Tuning a nanobody against a DUF3006 protein

The target was a DUF3006 domain-containing protein from Bacillota: MTYIVDRIEGRLAVCEKEDGSFVDIPLDELPFGVKAGDVLSVKDNVINLDKVATKERKEKMNEIMKDMWE

The starting nanobody, numbered sequentially along the chain: QVQLQESGGGLVAAGGSLRLSCAASGNIDDNTLVGWYRQAPGKERELVASIYLSFLTYYADSVKGRFTISRDNAKNTVYLAMASLKPEDTAVYYCAAASASRVRSRNAPPSEMEYWGQGTQVTVSS

The predicted pose of the binder on its target:
């Protein structure tokens, strides 16, 4: 299960599921400091920040934005 | 609106097993936490187990390894499989549900629940 944080609203992370639909996840269920753009995965009954996937997504997004400004 | 109906309670000998069912009539979805709570005579209502996103679970320490919560989305039903029952498990068991916006985590106290079933009695004889 993979989730992408779309935005934070109060005590909730609004997250996109793999099928494109959205789910609200209470922040207390998530690692401290989760923010928009972070990739989350479920492992051993815990929701974790997928640091590798988050970094890869950010790098891909930076390349896209760089091309747009050129 | 959600309406919840428990079933499966009864009298069972210590060491025995029961499976409780909580049938929902209404919209329970991925944003809905469902929990089983129990209240023994003279005690406060307490969380036994909960399930969120159909797979994220919580269990009270007193029931870990003996109880299993599960959800069947096709039947809109949540189950509590209870094994190795003890006399101290004797209580009225309630199914409850709440939106994710109402709860802080899967470990949700009764005060965070929005909808309650009527309860089903479980009695474990020694």
């Amino acid at each position: 299960m993979t989730y992408i944080v779309d935005r934070i609203e109060g005590r909730l992370a609004v997250c996109e599921k793999e099928d494109g639909s959205f789910v609200d996840i209470p922040l207390d269920e998530l690692p401290f400091g989760v923010k928009a753009g972070d990739v989350l995965s479920v492992k051993d009954n815990v929701i974790n920040l997928d640091k590798v996937a988050t970094k890869e997504r950010k790098e891909k997004m930076n390349e896209i934005m760089k091309d747009m400004w050129e | 609106q959600v309406q919840l109906q428990e079933s499966g309670g009864g009298l069972v000998a210590a060491g025995g097993s029961l499976r409780l069912s909580c049938a929902a009539s209404g919209n329970i979805d991925d944003n809905t936490l469902v929990g089983w709570y129990r209240q023994a005579p003279g005690k406060e209502r307490e969380l036994v187990a909960s399930i969120y996103l159909s797979f994220l679970t919580y269990y009270a320490d007193s029931v870990k390894g003996r109880f299993t919560i599960s959800r069947d989305n096709a039947k809109n039903t949540v189950y509590l499989a209870m094994a190795s029952l003890k006399p101290e498990d004797t209580a009225v068991y309630y199914c409850a549900a709440a939106s994710a916006s109402r709860v802080r985590s899967r470990n949700a106290p009764p005060s965070e629940m929005e909808y309650w079933g009527q309860g089903t009695q479980v009695t474990v004889s020694s």

All structures and outcomes were computed, with each change's effect inferred from a prediction rather than measured.

Round 1 changed R to K at position 102, in the binder's CDR3, and was computed to be neutral. The arginine had only grazed target R11, and the lysine did the same. Exchanging positive side chains at such a marginal contact probably changed little, and the starting design remained the parent sequence.

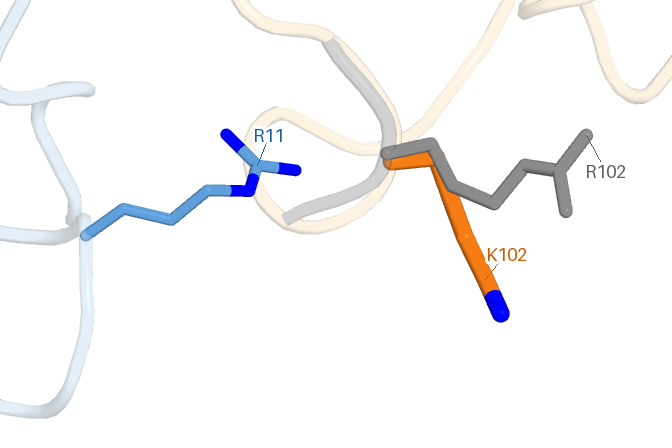
R to K at position 102 near target R11, with the old side chain gray, the new one orange and target residues blue. In every panel, a dashed line is a polar contact in that particular model; the text goes by what most predictions agree on, which may be fewer bonds.

Round 2 combined R to S at position 104 with R to P at position 106, and was predicted to impair binding severely. Binder R104 had rested against target R11 despite their like charges. Binder R106 had held target E29 through packing, a salt bridge and a backbone hydrogen bond, while also hydrogen bonding to target N45. The variant could not be placed reliably and was dropped, with neither replacement separately accountable.

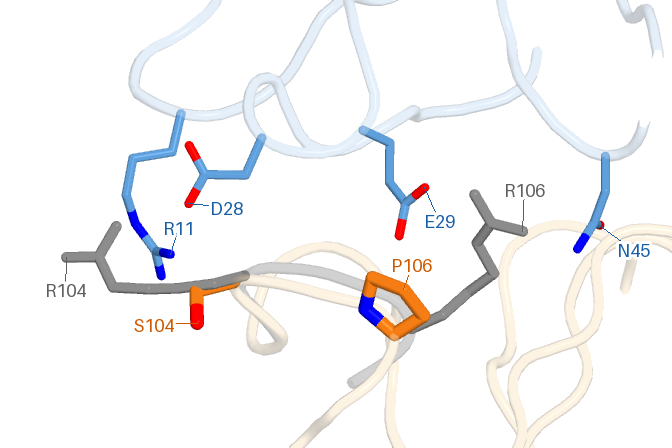
R to S at position 104 and R to P at position 106, overlaid on the parent pose with target R11, D28, E29 and N45.

In round 3, R to T at position 104 was computed to be unfavorable and was not kept. Removing a positive charge beside target R11 might sound helpful, but no dependable binding arrangement emerged. Perhaps the short, branched threonine could not supply the packing that arginine had provided.

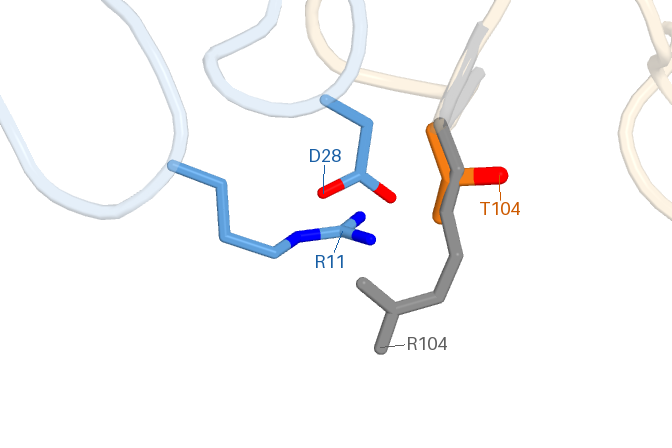
R to T at position 104, with target R11 and D28.

Round 4 tried L to H at position 56, in CDR2, and the result was expected to be a weaker binder. The leucine had lain against target N45 and I47. Histidine is flatter and more polar, so it plausibly suited the hydrophobic I47 less well, although the model was too uncertain to show its contacts. Leucine stayed.

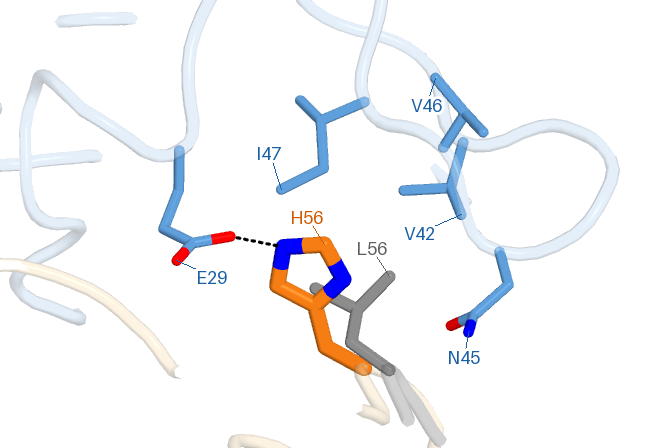
L to H at position 56, with target V42, N45 and I47.

Round 5 paired N to M at position 31, in CDR1, with L to W at position 53, in CDR2, and was computed to be highly unfavorable. Both original residues had contacted target V23, and binder N31 had also hydrogen bonded to the backbone of target D24. Methionine lacks that polar group and tryptophan needs much more room. Either could explain why this discarded variant had no trustworthy placement.

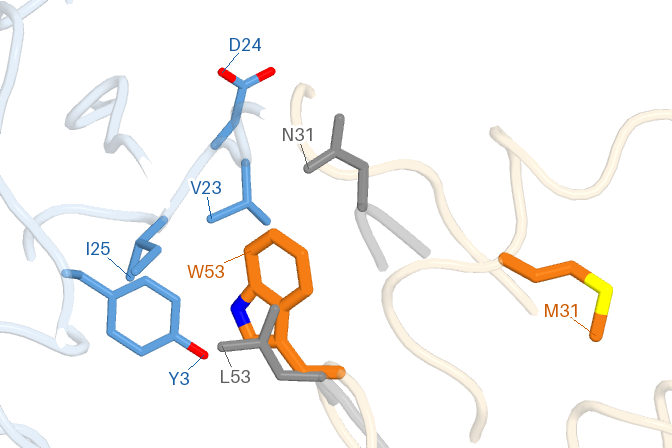
N to M at position 31 and L to W at position 53, overlaid on the parent pose with target Y3, V23 and D24.

In round 6, F to I at position 55 was predicted to improve binding. This CDR2 phenylalanine had leaned on target M1 and V42, whereas isoleucine leaned on V42 alone. The contacts did not explain the gain, though a compact aliphatic side chain may have fitted this hydrophobic spot more comfortably than a ring. The variant became the parent sequence.

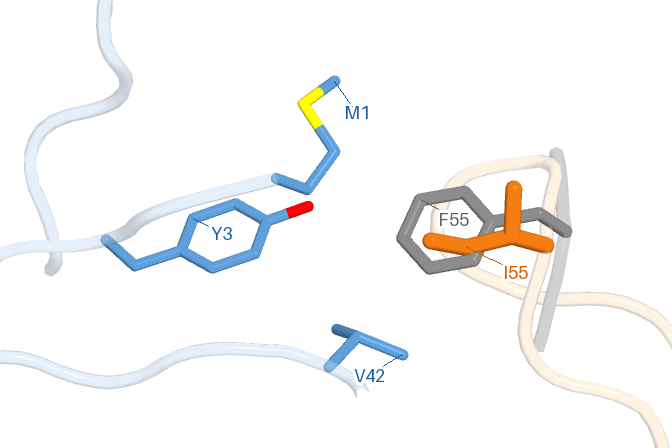
F to I at position 55, with target M1, Y3 and V42.

Round 7 introduced D to T at position 30 and S to T at position 105, giving what was expected to be a much weaker binder. Binder D30, in CDR1, had formed a salt bridge with target K17, while S105, in CDR3, had only brushed target D28 and E29. Neutral threonine cannot maintain a salt bridge, but with simultaneous changes and no reliable complex, the cause stayed open. The pair was rejected.

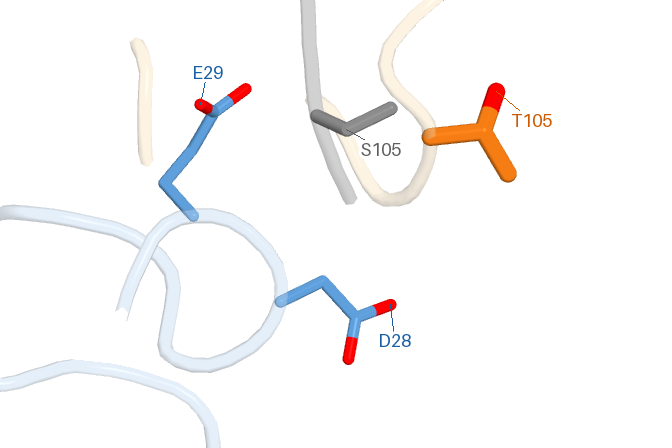
S to T at position 105, overlaid on the parent pose with target D28 and E29.

For round 8, Y to S at position 52 together with R to K at position 106 was predicted to impair binding greatly. Binder Y52, in CDR2, had hydrogen bonded to the backbone of target D24 and packed against target P26, a reach serine lacks. Lysine kept the charge at 106 but lost the guanidinium group, which can engage several partners such as target E29 and N45. The pose was uncertain, the effects were inseparable, and neither change was kept.

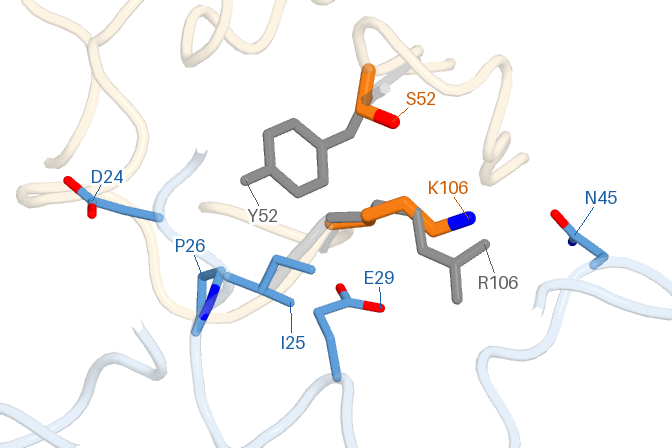
Y to S at position 52 and R to K at position 106, overlaid on the parent pose with target D24, P26, E29 and N45.

Round 9, with L to Y at position 53 and I to V at position 55, was computed to be strongly unfavorable. In the parent, binder L53 sat against target Y3 and V23, and binder I55 against target V42. Enlarging one side chain while shortening the other may have spoiled the fit to this hydrophobic patch, but no credible pose was available to check. The parent sequence stood.

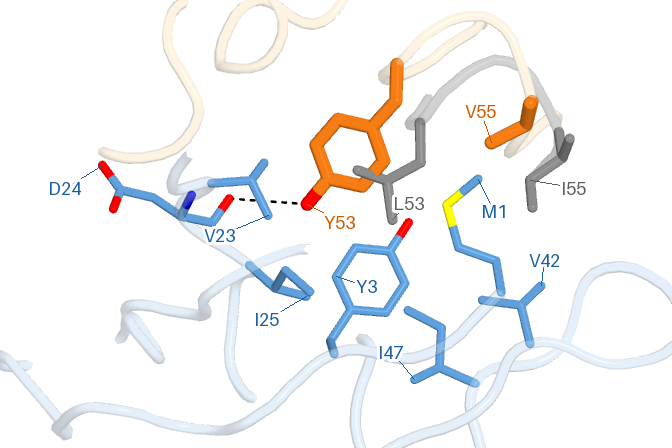
L to Y at position 53 and I to V at position 55, with target Y3, V23 and V42.

In round 10, R to H at position 104 was predicted to leave binding about the same. In the current parent, the arginine made a salt bridge with target D28 but also lay near the positive target R11. Histidine, which is mostly uncharged, simply packed against R11. Losing an attraction and a repulsion together may have balanced out, and arginine was retained.

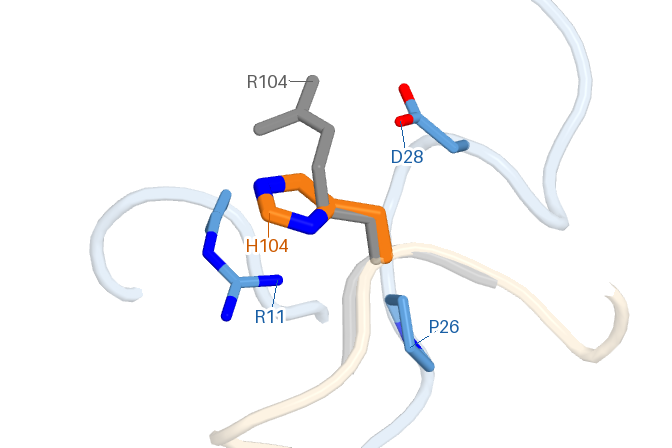
R to H at position 104, with target R11, P26 and D28.

Round 11 tested R to P at position 106 alone, and the variant was expected to be a far weaker binder. Proline offers no charge or hydrogen bond donor, and it constrains the backbone, so it was unlikely to reproduce the network with target E29 and N45. No convincing complex formed, and the variant was dropped. This replacement alone could have accounted for round 2.

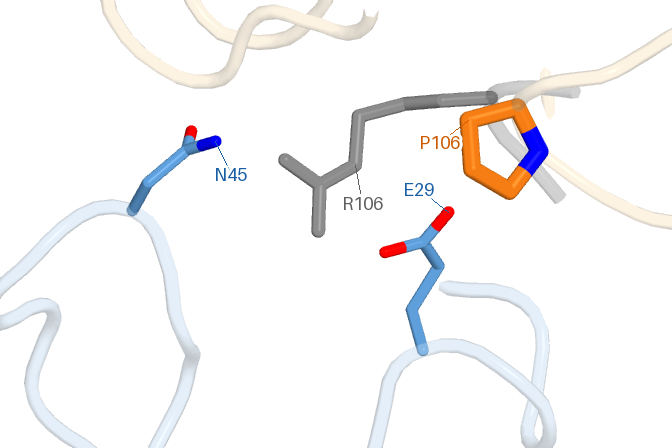
R to P at position 106, overlaid on the parent pose with target E29 and N45.

Round 12 changed A to K at position 100, in CDR3, and was computed to be very unfavorable. The alanine had made light contact with target L12, D24 and P26. Although the acidic D24 looked like a possible partner for lysine, the binder lost its well-defined placement, perhaps because there was no room for a long side chain. Alanine was kept.

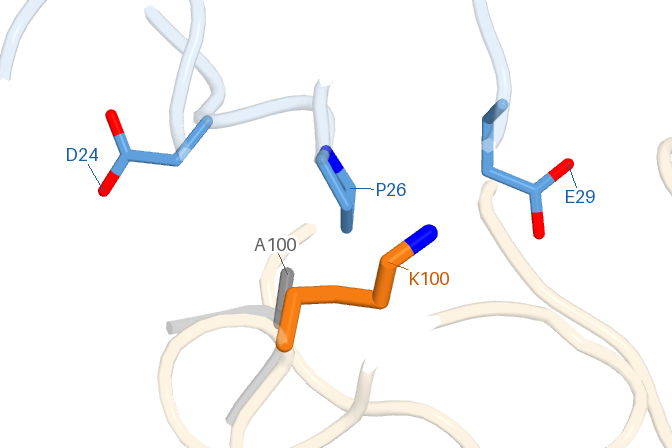
A to K at position 100, with target D24, P26 and E29.

Round 13 combined R to H at position 104 with S to T at position 105, and was predicted to improve binding. Histidine again traded arginine's charge interactions for packing against target R11. Threonine, with its extra methyl group, settled against target D28, which serine had hardly reached. Since histidine alone had been neutral, threonine appeared to help in its company. Both replacements entered the parent sequence.

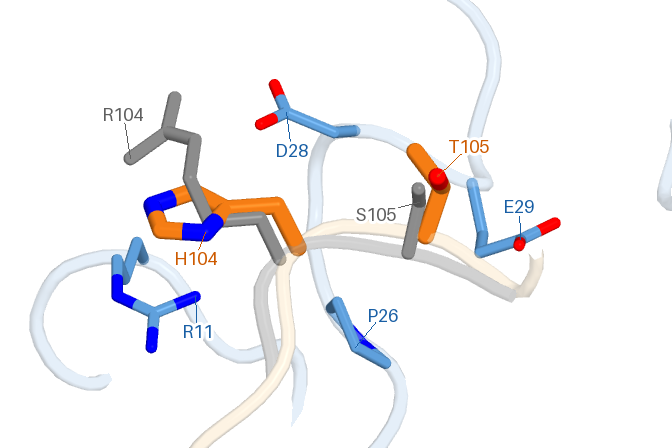
R to H at position 104 and S to T at position 105, with target R11, D28 and E29.

In round 14, S to D at position 101 was predicted to impair binding sharply. This CDR3 serine had made a backbone hydrogen bond with target R11. Aspartate could in principle do likewise, but its charge may have been repelled by the nearby target D24, or it may have disturbed the loop. The model was too uncertain to distinguish these, and serine stayed.

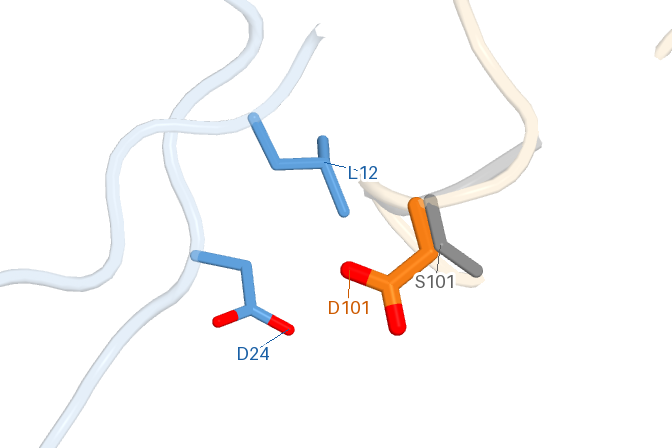
S to D at position 101, overlaid on the parent pose with target L12 and D24.

Round 15 made the replacement N to S at position 31, and the result was expected to be a stronger binder. Serine preserved the hydrogen bond to the backbone of target D24 while giving up asparagine's packing against target V23. That did not obviously explain a gain, though a smaller polar group may have made the bond with less strain. S31 was carried forward.

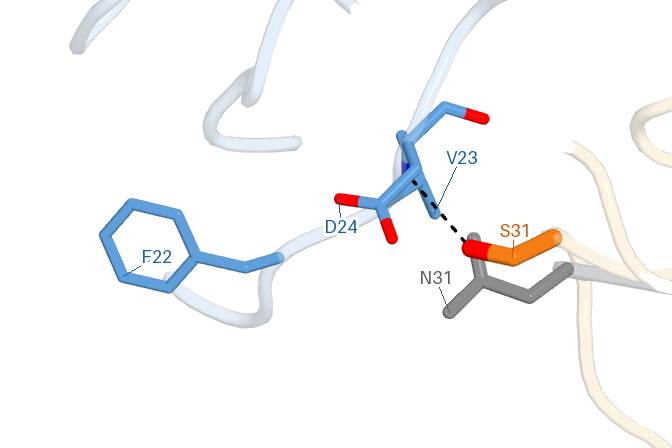
N to S at position 31, with target F22, V23 and D24.

In round 16, L to I at position 56 was computed to be unfavorable. Leucine had contacted target V42, N45 and I47, while isoleucine kept V42 and N45 but lost I47. Both are hydrophobic and equal in size, so branching closer to the backbone probably made the difference. The parent sequence kept its leucine.

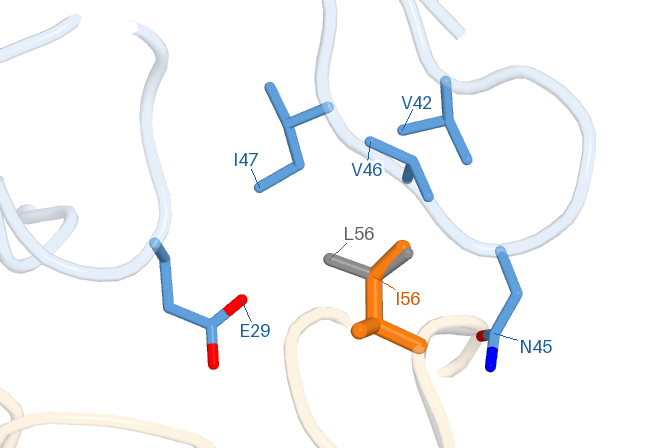
L to I at position 56, with target V42, N45 and I47.

Round 17 tried L to W at position 53 by itself, which was predicted to impair binding heavily. Tryptophan still touched target Y3 but lost target V23. Elsewhere, binder Y52 came away from target I25, and binder I55 from target V42, suggesting that the bulky ring displaced neighboring parts of CDR2. The replacement was rejected, and it may have sufficed to cause the loss in round 5.

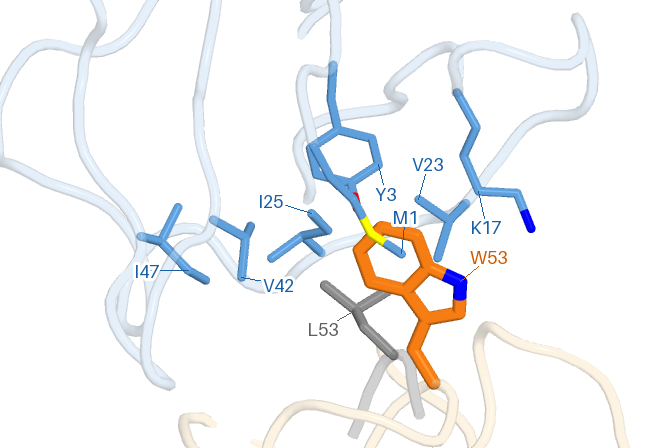
L to W at position 53, with target Y3, V23, I25 and V42.

With H to K at position 104, the round 18 variant was expected to be a much weaker binder. Histidine had packed against target R11, whereas the lysine variant had no reliable pose. Putting a flexible, positive side chain beside that arginine plausibly exchanged packing for repulsion, and histidine remained.

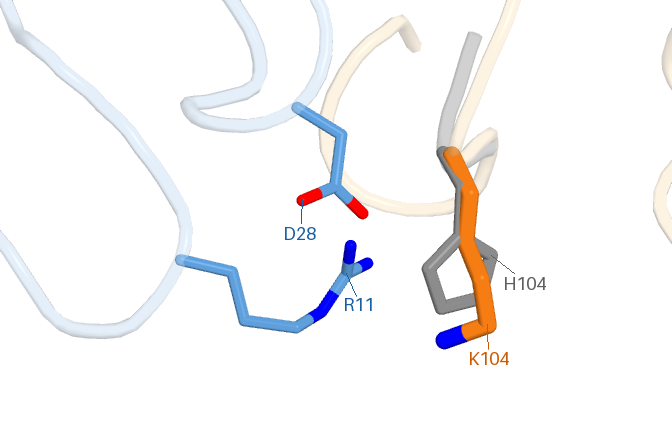
H to K at position 104, overlaid on the parent pose with target R11 and D28.

Round 19 changed H to R at position 104 and was computed to be strongly unfavorable, so it was not adopted. Arginine only skimmed target R11, P26, D28 and E29, and binder L56 lost contact with target V42. Arginine and histidine had been equivalent in round 10, so the preference apparently depended on binder T105, S31 or both. Round 7 had also placed R104 beside T105, another reason not to blame that result solely on losing binder D30.

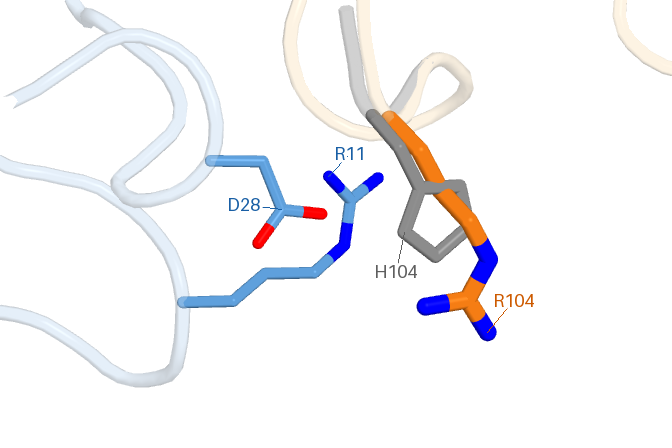
H to R at position 104, with target R11 and D28.

The best design came from round 15 and was expected to be a far stronger binder than the start, with a confidently modelled interface. It carried N to S at position 31, F to I at position 55, R to H at position 104 and S to T at position 105.

Its sequence was: QVQLQESGGGLVAAGGSLRLSCAASGNIDDSTLVGWYRQAPGKERELVASIYLSILTYYADSVKGRFTISRDNAKNTVYLAMASLKPEDTAVYYCAAASASRVHTRNAPPSEMEYWGQGTQVTVSS

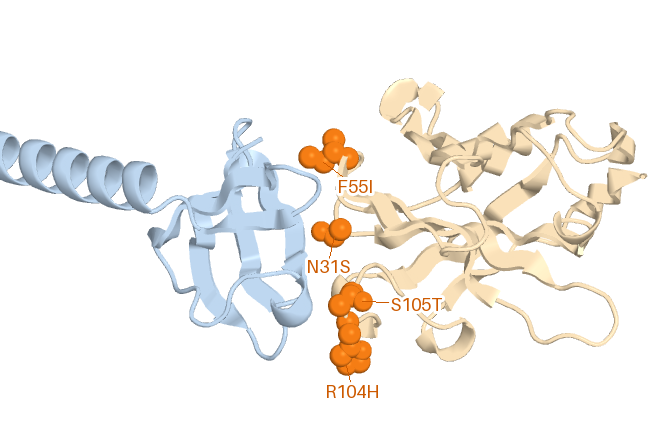
The final complex, with the target pale blue, the binder pale orange and side chains that differ from the start as orange spheres.

Against this target, the predictions favored medium-sized aliphatic side chains in CDR2: L53 on target Y3 and V23, I55 on target V42 (and M1 in the final model), and L56 on target V42, N45 and I47. Nearby, they favored a small polar residue at binder position 31, which joined binder Y52 in hydrogen bonding to the backbone of target D24. Binder D30 paired with target K17, although neither D30 nor Y52 was tested alone.

In CDR3, the predictions favored arginine at 106 to engage target E29 and N45, small residues at 100 and 101, and histidine at 104 with threonine at 105 to pack against target R11 and D28. The backbones of binder S101 and V103 also held target R11. The binder replacements they disfavored were tryptophan at 53, histidine or isoleucine at 56, lysine at 100, aspartate at 101, proline at 106, threonine at 104 and, once S31 and T105 were present, a positive side chain at 104.